A binder for this site on YaaA, an S4 domain protein from the Terrabacteria group, has to satisfy several kinds of chemistry at once. Exposed aromatic rings offer nonpolar surface, loop backbones offer hydrogen bonds, and an arginine lies among acidic residues, so a charge that suits one neighbor may repel the next.

The target sequence is: MKEVRISTEYITLGQFLKLAYIVDTGGQAKAFLADRSVYVNGEPENKRGKKLYKNDIIAVEGCGKFKITGN

The starting antibody Fv is: VH: QVQLQQSGPRLVRPSQTLSLTCAISGDSISSSSSAWSWIRQSPSRGLEWLGRTSYRSRWLNDYAVSVKSRITVNPDTSRNQFTLQLNSVTPEDTALYYCAREIMRDDSLSNEFDYWGQGTLVTVSS VL: QSALTQPASVSGSPGQSITISCTGTSSDVLRYKPVSWYQQHPDKAPKVLLYEDSKRPSGVSSRFSGSKSGNTASLTISGLQAEDQADYHCSSAAKLFQSVFGGGTKLTVL

Predicted structure:
Amino acid sequence: MKEVRISTEYITLGQFLKLAYIVDTGGQAKAFLADRSVYVNGEPENKRGKKLYKNDIIAVEGCGKFKITGN
Amino acid sequence: QVQLQQSGPRLVRPSQTLSLTCAISGDSISSSSSAWSWIRQSPSRGLEWLGRTSYRSRWLNDYAVSVKSRITVNPDTSRNQFTLQLNSVTPEDTALYYCAREIMRDDSLSNEFDYWGQGTLVTVSS
Amino acid sequence: QSALTQPASVSGSPGQSITISCTGTSSDVLRYKPVSWYQQHPDKAPKVLLYEDSKRPSGVSSRFSGSKSGNTASLTISGLQAEDQADYHCSSAAKLFQSVFGGGTKLTVL
Repeated sequence: MKEVRISTEYITLGQFLKLAYIVDTGGQAKAFLADRSVYVNGEPENKRGKKLYKNDIIAVEGCGKFKITGN
Repeated sequence: QVQLQQSGPRLVRPSQTLSLTCAISGDSISSSSSAWSWIRQSPSRGLEWLGRTSYRSRWLNDYAVSVKSRITVNPDTSRNQFTLQLNSVTPEDTALYYCAREIMRDDSLSNEFDYWGQGTLVTVSS
Repeated sequence: QSALTQPASVSGSPGQSITISCTGTSSDVLRYKPVSWYQQHPDKAPKVLLYEDSKRPSGVSSRFSGSKSGNTASLTISGLQAEDQADYHCSSAAKLFQSVFGGGTKLTVL
């Protein structure tokens, strides 16, 4: 399981997709979420504004699973 | 043992569609552990990935940005094969075309192409 | 122009070790993505040598090893043999499910 480290209370799903090197921009993140399946803690999610916290598990179709970690 | 057998015409005129077929034995085109790609090679550009088709709960396609407006990769489950269609070809599309299997690891595209077809040299000229 | 840069050619003598580099043209591309390496003899399809930076598939000699530091990956061939004369390609994923290849390196064994 890949880890994405954050130093803030949360990051958005759109910020996560950029940090995980899946997309370049927020516009690409929106298009990606419209086209590909993403799950946050097992639940489908398609809003780039969704807040992600430490220990959240993100599953991205074609990229596997990620865990949000803190400092 | 996985084998990929290519077929298709070797000469295509400019502005026409390049069409190639890759027949799969030893694996299923709908296997969740595999994705299926077309890759071409030319002296000036080297190896160039063109596109992929893969199946999980539905068929998914990914295409190289450089050809996205002209390319289609289609699976054919009944014949266990997939095709490349590249529209509006120019002499710059002259290349040796390969199909290849890409391994899926933990629901992730691995960029590991472990089986390749024999290659088809396609010339685009009038 | 490839998104991955390799030297155009390298050479070595039998028994020596050589290293082929692969660097992302954008600063962090290879840092976060697995690198694969392929050997290609004349008139043959490429053959995977390494995946996930340094892992060898079954049947690939331990003379082939790989490493990655930051945005640069390296393939090292030790105990160089005449049959190692071939083209070598690096490959990695890119954003939006793209796959990319380096420009290739021709290895000559003298």

Residues are numbered sequentially along each chain, not by an antibody scheme; binder residues are marked VH or VL. All structures here are generated by a model, and effects on binding are predicted from those interfaces, not measured. Each round mutates the parent, the best design so far.

## Round 1: VH 56 and 109

VH R56Y/L109Y is strongly disfavored by the calculation. In the parent, VH R56 in CDR-H2 only grazes target E61, while VH L109 in CDR-H3 hydrogen-bonds to target G62, backbone to backbone. Tyrosine offers the same backbone groups, so its bulk may be the difficulty, but the mutant has no reliable model to confirm this.

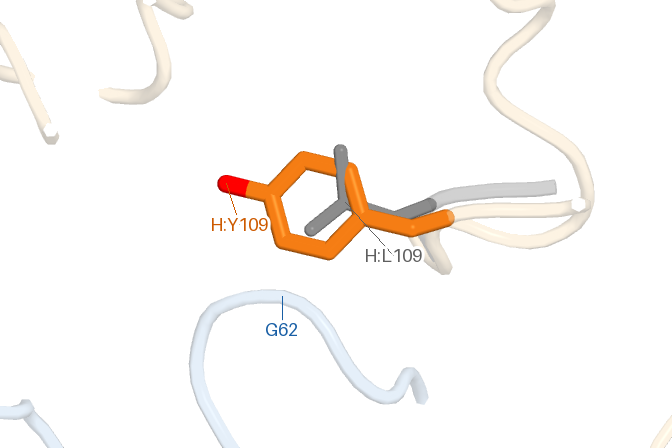
VH L109Y beside target G62, with the old side chain gray, the new one orange and the target blue, as in all close-ups. In every panel, a dashed line is a polar contact in that particular model; some don't hold up in repeat predictions, and the text doesn't count them.

## Round 2: VH 61, 107 and 109

VH N61D/D107R/L109K is predicted to bind much worse. VH N61 lies at the fringe of target R36, and the backbones of VH D107 and L109 pair with target G62, C63 and G64. Making this stretch of CDR-H3 basic may upset the pairing, although the mutant cannot be placed with confidence.

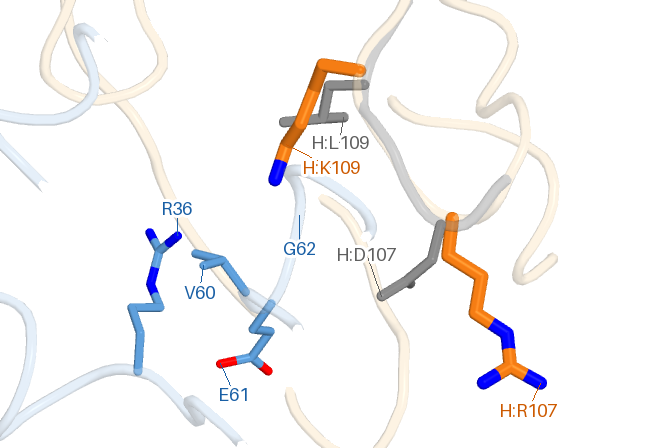
VH D107R/L109K with target R36, V60, E61 and G62.

## Round 3: VH 58, 106 and 107

The calculation strongly disfavors VH R58W/D106S/D107G. VH R58 forms a salt bridge with target E61 and a hydrogen bond to the D35 backbone, while VH D106 scarcely reaches target G64. Tryptophan cannot form that bridge, and glycine may loosen the paired backbone at VH 107. The new contacts remain uncertain.

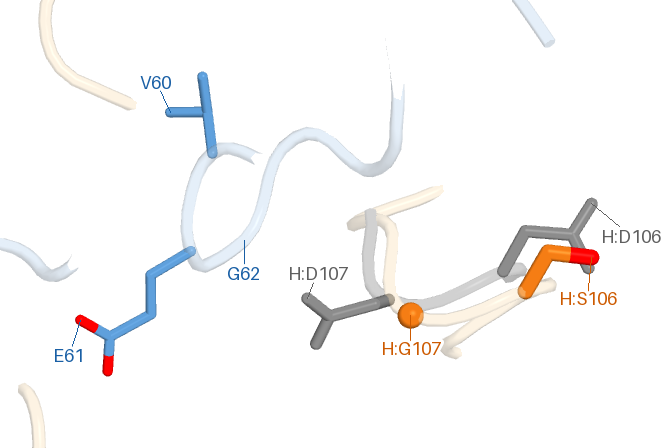
VH D106S/D107G with target V60, E61 and G62.

## Round 4: VH 56, 107 and 108

With VH R56S/D107N/S108V, predicted binding is worse. VH S56 remains marginal, and VH V108 rests against target C63 as serine does. However, VH N107 loses the backbone bonds to target C63 and G64, VH L109 loses its bond to G62, and VL V29 and K33 stop packing against target Y21. Modest substitutions apparently shift both domains.

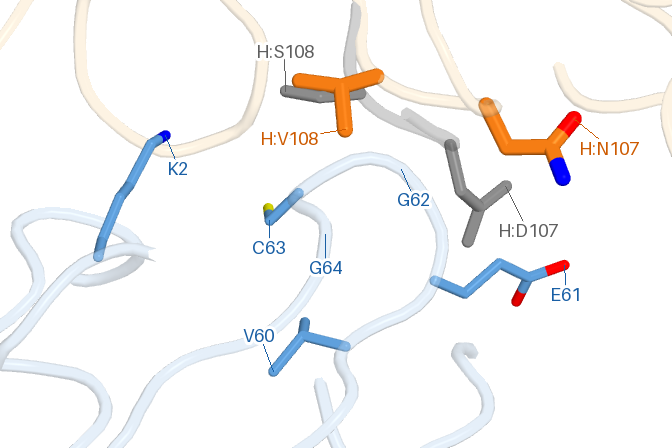
VH D107N/S108V with target K2 and V60 through G64.

## Round 5: VH 106 and 109, VL 28

VH D106M/L109T with VL D28L is disfavored by the calculation. Both aspartates are peripheral, VH D106 near target G64 and VL D28 near target Y21. Threonine puts a branch close to the VH 109 backbone, which might disturb its bond to target G62, but no dependable structure emerges.

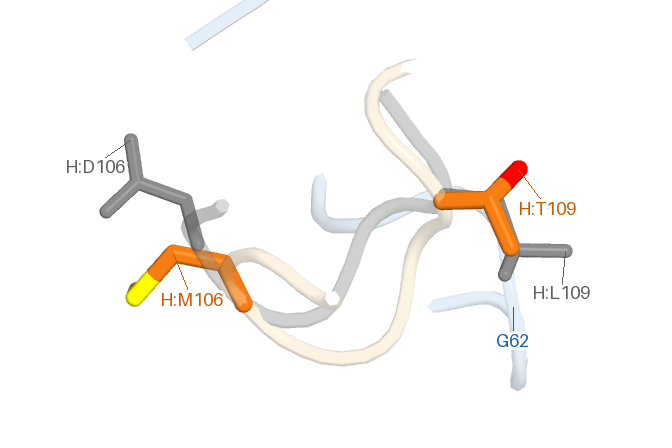
VH D106M/L109T beside target G62.

## Round 6: VH 60 and 106, VL 28

VH L60V/D106N with VL D28R is predicted to bind worse. VL R28 gains a hydrogen bond to the target K18 backbone and lies against L19 and Y21, while VH N106 stays peripheral. The shorter VH V60 largely gives up leucine's packing against target R36 and E61, and VH D107 loses its bond to C63. These losses seem to outweigh the gains.

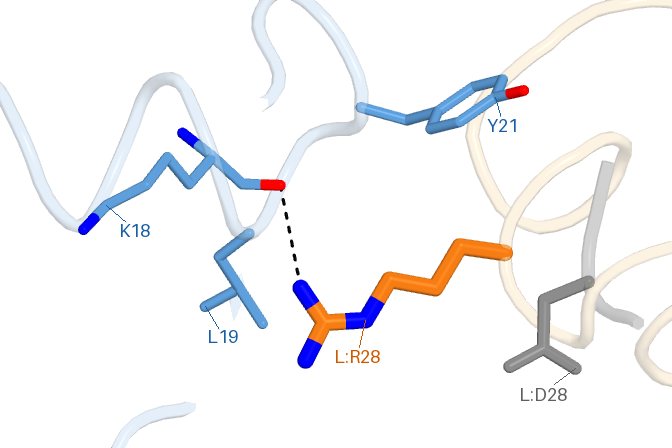
VL D28R with target K18, L19 and Y21.

## Round 7: VH 58 and 60

VH R58K/L60Y is strongly favored by the calculation and becomes the parent. VH K58 keeps the hydrogen bond to the target D35 backbone, giving up the E61 salt bridge but also the close approach to positively charged R36.

VH Y60 still covers target R36 and E61, and now hydrogen-bonds to E61 and to the side chain and backbone of S37. Nearby VH S57 gains bonds to the same residues. Tyrosine plausibly suits this patch because its ring can lie along the nonpolar stems of charged side chains while its hydroxyl meets polar groups. The share due to each mutation is not separated.

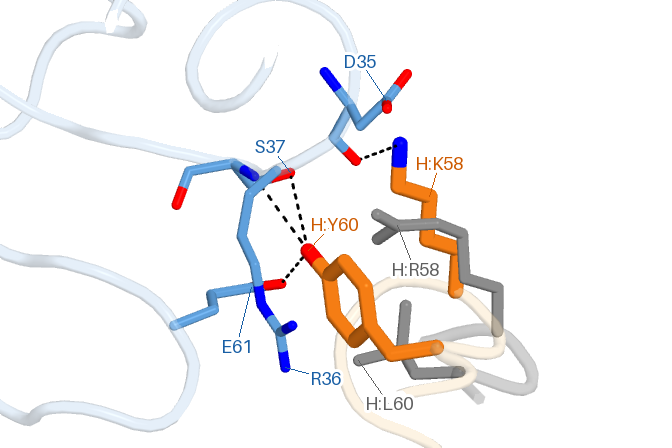
VH R58K/L60Y with target D35, R36, S37 and E61.

## Round 8: VH 57, VL 97

Combining VH S57T with VL F97Y gives worse predicted binding. In CDR-L3, VL Y97 keeps the packing against target F32, R36, G62 and C63 and adds a bond to the E61 backbone. VH T57, though, loses serine's bonds to target S37 and E61, while VH K58 and Y60 lose theirs to D35 and S37, respectively. Threonine's extra methyl group may crowd this network.

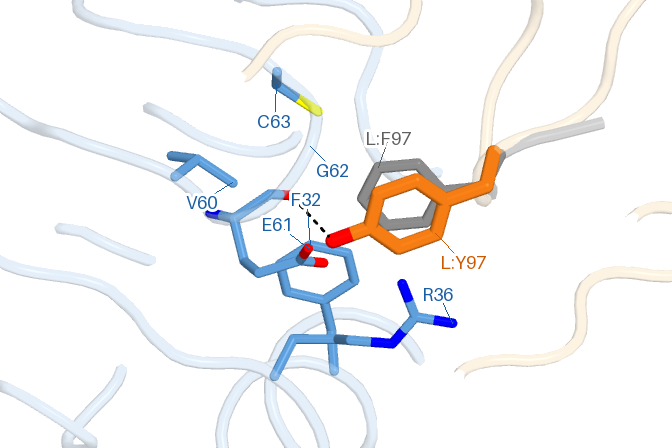
VL F97Y with target F32, R36 and V60 through C63.

## Round 9: VH 56 and 106

VH R56N/D106Y is predicted to bind far worse. The original residues only brush target E61 and G64, and the mutant has no trustworthy bound arrangement, so the contacts do not explain this result.

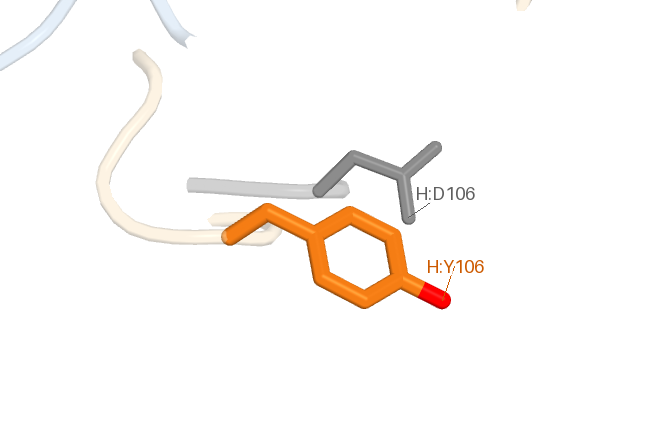
VH D106Y, with no target residue near enough to be drawn.

## Round 10: VL 32, 33 and 97

The calculation strongly favors VL Y32H/K33Y/F97L, which is carried forward alongside VH R58K/L60Y. In CDR-L1, VL H32 and Y33 both keep their predecessors' packing against target Y21, and Y33 keeps the hydrogen bond to its backbone. VL L97 retains target F32, R36 and C63 but leaves G62, against which VH L109 now settles.

An aromatic ring at VL 33 may complement target Y21 better than flexible lysine, and the smaller residue at VL 97 may make room for CDR-H3. The contacts change little for so large a gain, and no single mutation can be credited.

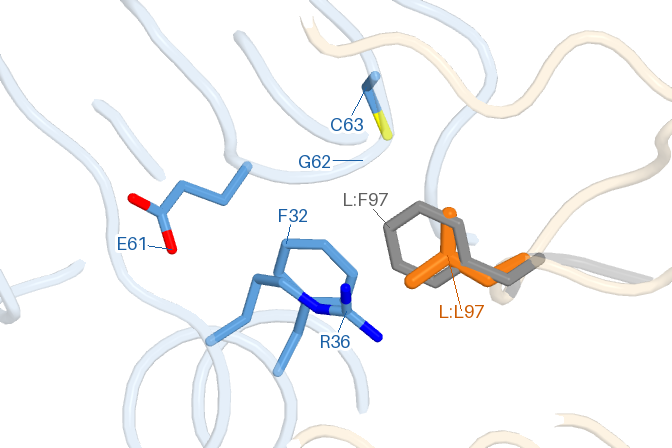
VL F97L with target F32, R36, E61, G62 and C63.

## Round 11: VH 60, VL 97

The double reversion, VH Y60L with VL L97F, is predicted to bind much worse. VH L60 preserves the packing but lacks tyrosine's bonds to target S37 and E61, and VH S57 also releases S37. VL F97 returns to target G62 as VH L109 stops packing there. This fits the earlier interpretations without isolating either position.

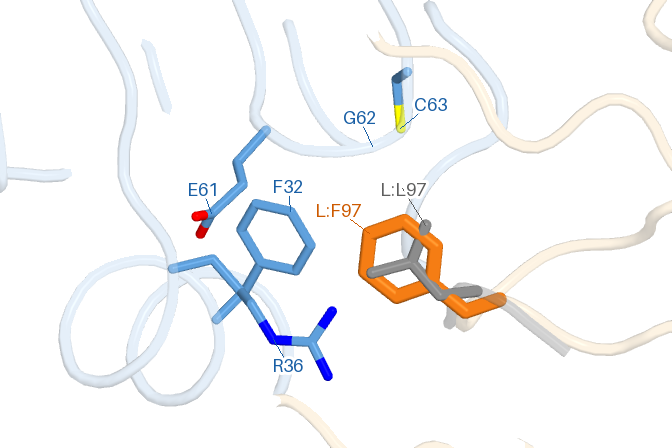
VL L97F with target F32, R36, E61, G62 and C63.

## Round 12: VH 57, VL 95

VH S57N with VL K95A is heavily disfavored by the calculation. VL K95 lays its hydrocarbon chain along target Y21, I22 and D24 and forms a salt bridge with D24; alanine meets only V23. VH N57 loses serine's hydrogen bonds, and VH K58 and Y60 lose theirs to the target backbone. New packing by CDR-H3 apparently cannot compensate.

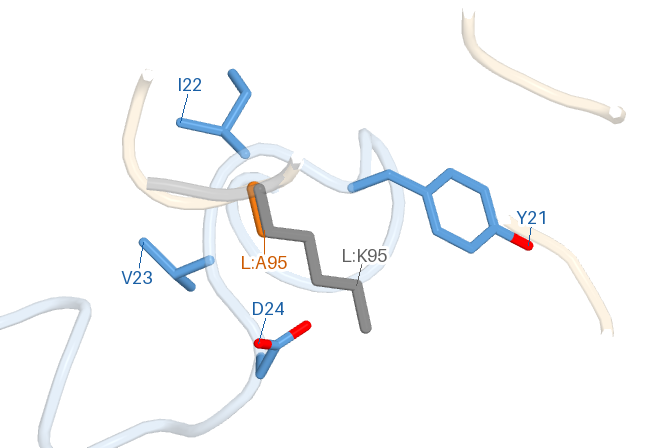
VL K95A with target Y21, I22, V23 and D24.

## Round 13: VH 56 and 108, VL 96

Predicted binding is far worse for VH R56K/S108L with VL L96T. VH K56 gains packing against target E61, and VH L108 stays on C63. VL T96 keeps the backbone bond to target I22 and contact with V23, but falls short of Q28. VH S57, although unchanged, loses its bonds to target S37 and E61, which may be part of the cost.

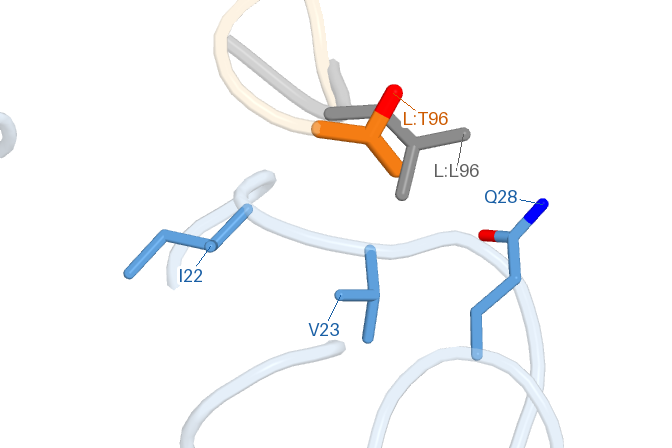
VL L96T with target I22, V23 and Q28.

## Round 14: VH 107 and 109, VL 32

The calculation strongly disfavors VH D107L/L109G with VL H32Y. In this parent, the VH D107 backbone bonds to target G62 and G64; leucine retains only G62. VH G109 loses both its bond and its packing at target G62, perhaps because glycine leaves the loop too flexible. VL Y32 still meets target Y21. VH R56 gains a salt bridge to target E61 but approaches R36, and the VH S57 bonds disappear.

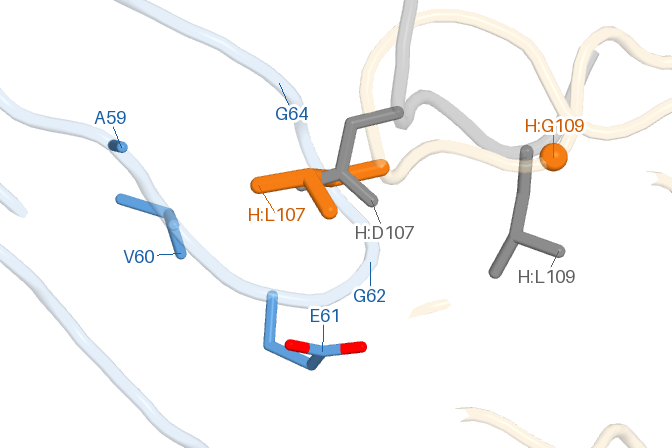
VH D107L/L109G with target A59, V60, E61, G62 and G64.

## Round 15: VH 58 and 108, VL 96

VH K58W/S108Y with VL L96E is predicted to bind much worse. VH W58 loses the bond to target D35 and finds no lasting partner, VH Y108 remains against C63, and VH S57 again loses its bonds. VL E96 hydrogen-bonds to target Q28 but abandons V23, a nonpolar neighbor probably better served by leucine.

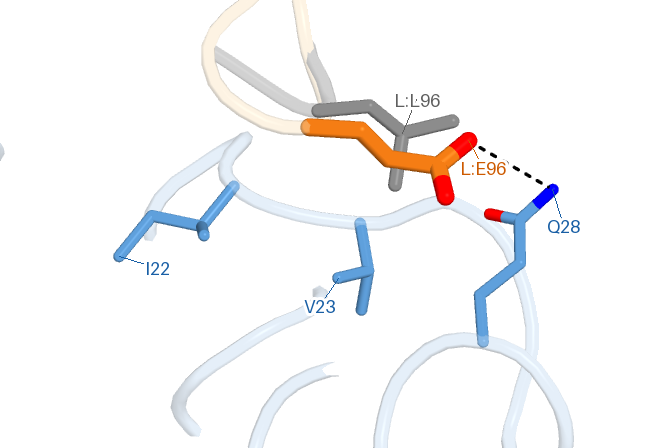
VL L96E with target I22, V23 and Q28.

## Round 16: VH 60 and 108, VL 95

VH Y60L/S108G with VL K95G is strongly disfavored by the calculation. The mutations remove the tyrosine that bonds to target S37 and E61, the serine resting on C63 and the lysine paired with D24. Losses across the whole site are a likely cause, though the mutant's position is unresolved.

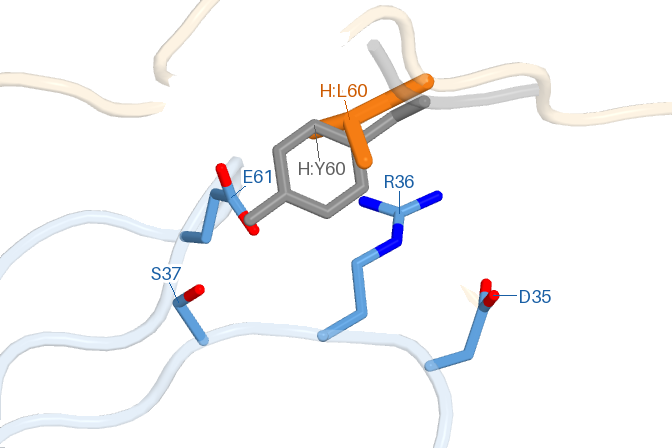
VH Y60L with target D35, R36, S37 and E61.

## Round 17: VH 60, VL 96

For VH Y60L with VL L96Y, predicted binding is far worse. Leucine again removes the hydroxyl at VH 60, and tyrosine may fit poorly where VL L96 meets target V23 and Q28. Without a reliable model of the complex, both explanations are tentative.

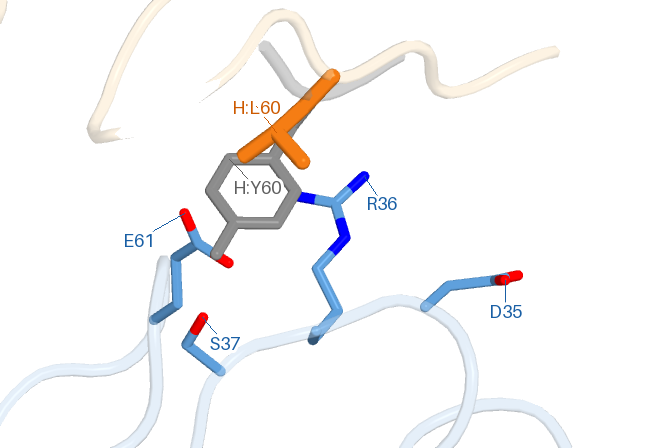
VH Y60L beside target D35, R36, S37 and E61.

## The resulting design

The best design comes from round 10 and carries VH R58K/L60Y and VL Y32H/K33Y/F97L. Its interface is confidently modelled, and it is predicted to bind far better than the starting Fv.

Its sequence is: VH: QVQLQQSGPRLVRPSQTLSLTCAISGDSISSSSSAWSWIRQSPSRGLEWLGRTSYRSKWYNDYAVSVKSRITVNPDTSRNQFTLQLNSVTPEDTALYYCAREIMRDDSLSNEFDYWGQGTLVTVSS VL: QSALTQPASVSGSPGQSITISCTGTSSDVLRHYPVSWYQQHPDKAPKVLLYEDSKRPSGVSSRFSGSKSGNTASLTISGLQAEDQADYHCSSAAKLLQSVFGGGTKLTVL

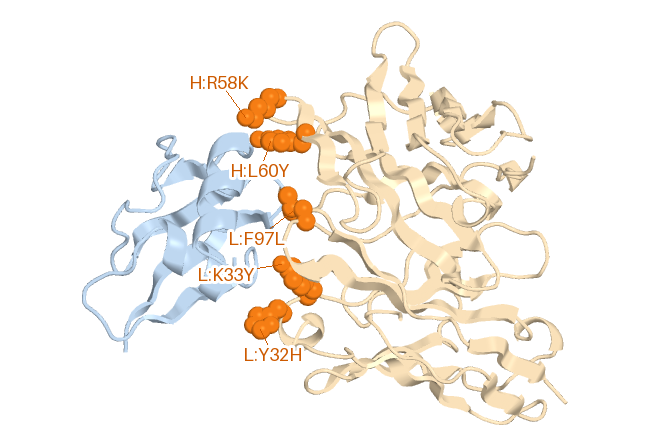
The whole final complex, with the target pale blue, the binder pale orange and side chains that differ from the start as orange spheres.

At the charged patch of target D35, R36, S37 and E61, the predictions favor a hydrogen-bond network: a small serine at VH 57, lysine at VH 58 and tyrosine at VH 60, with framework VH D62 forming a salt bridge to R36. Along target G62 to G64, they favor keeping VH D107, S108 and L109, which combine backbone pairing with close packing.

Around target Y21, the favored design places the rings of VL H32 and Y33 and a hydrogen bond from VL S27. A long, basic side chain at VL 95 pairs with target D24, and leucines at VL 96 and 97 cover target V23, Q28, F32 and C63.

The predictions disfavor combinations that enlarge VH S57, replace VH Y60 with leucine, shorten VL K95, replace VL L96 or rewrite the CDR-H3 tip, although every such change is tested in company with others. New contacts alone are a poor guide, since every variant seen to gain them while breaking the hydrogen bonds of VH S57 is predicted to bind worse.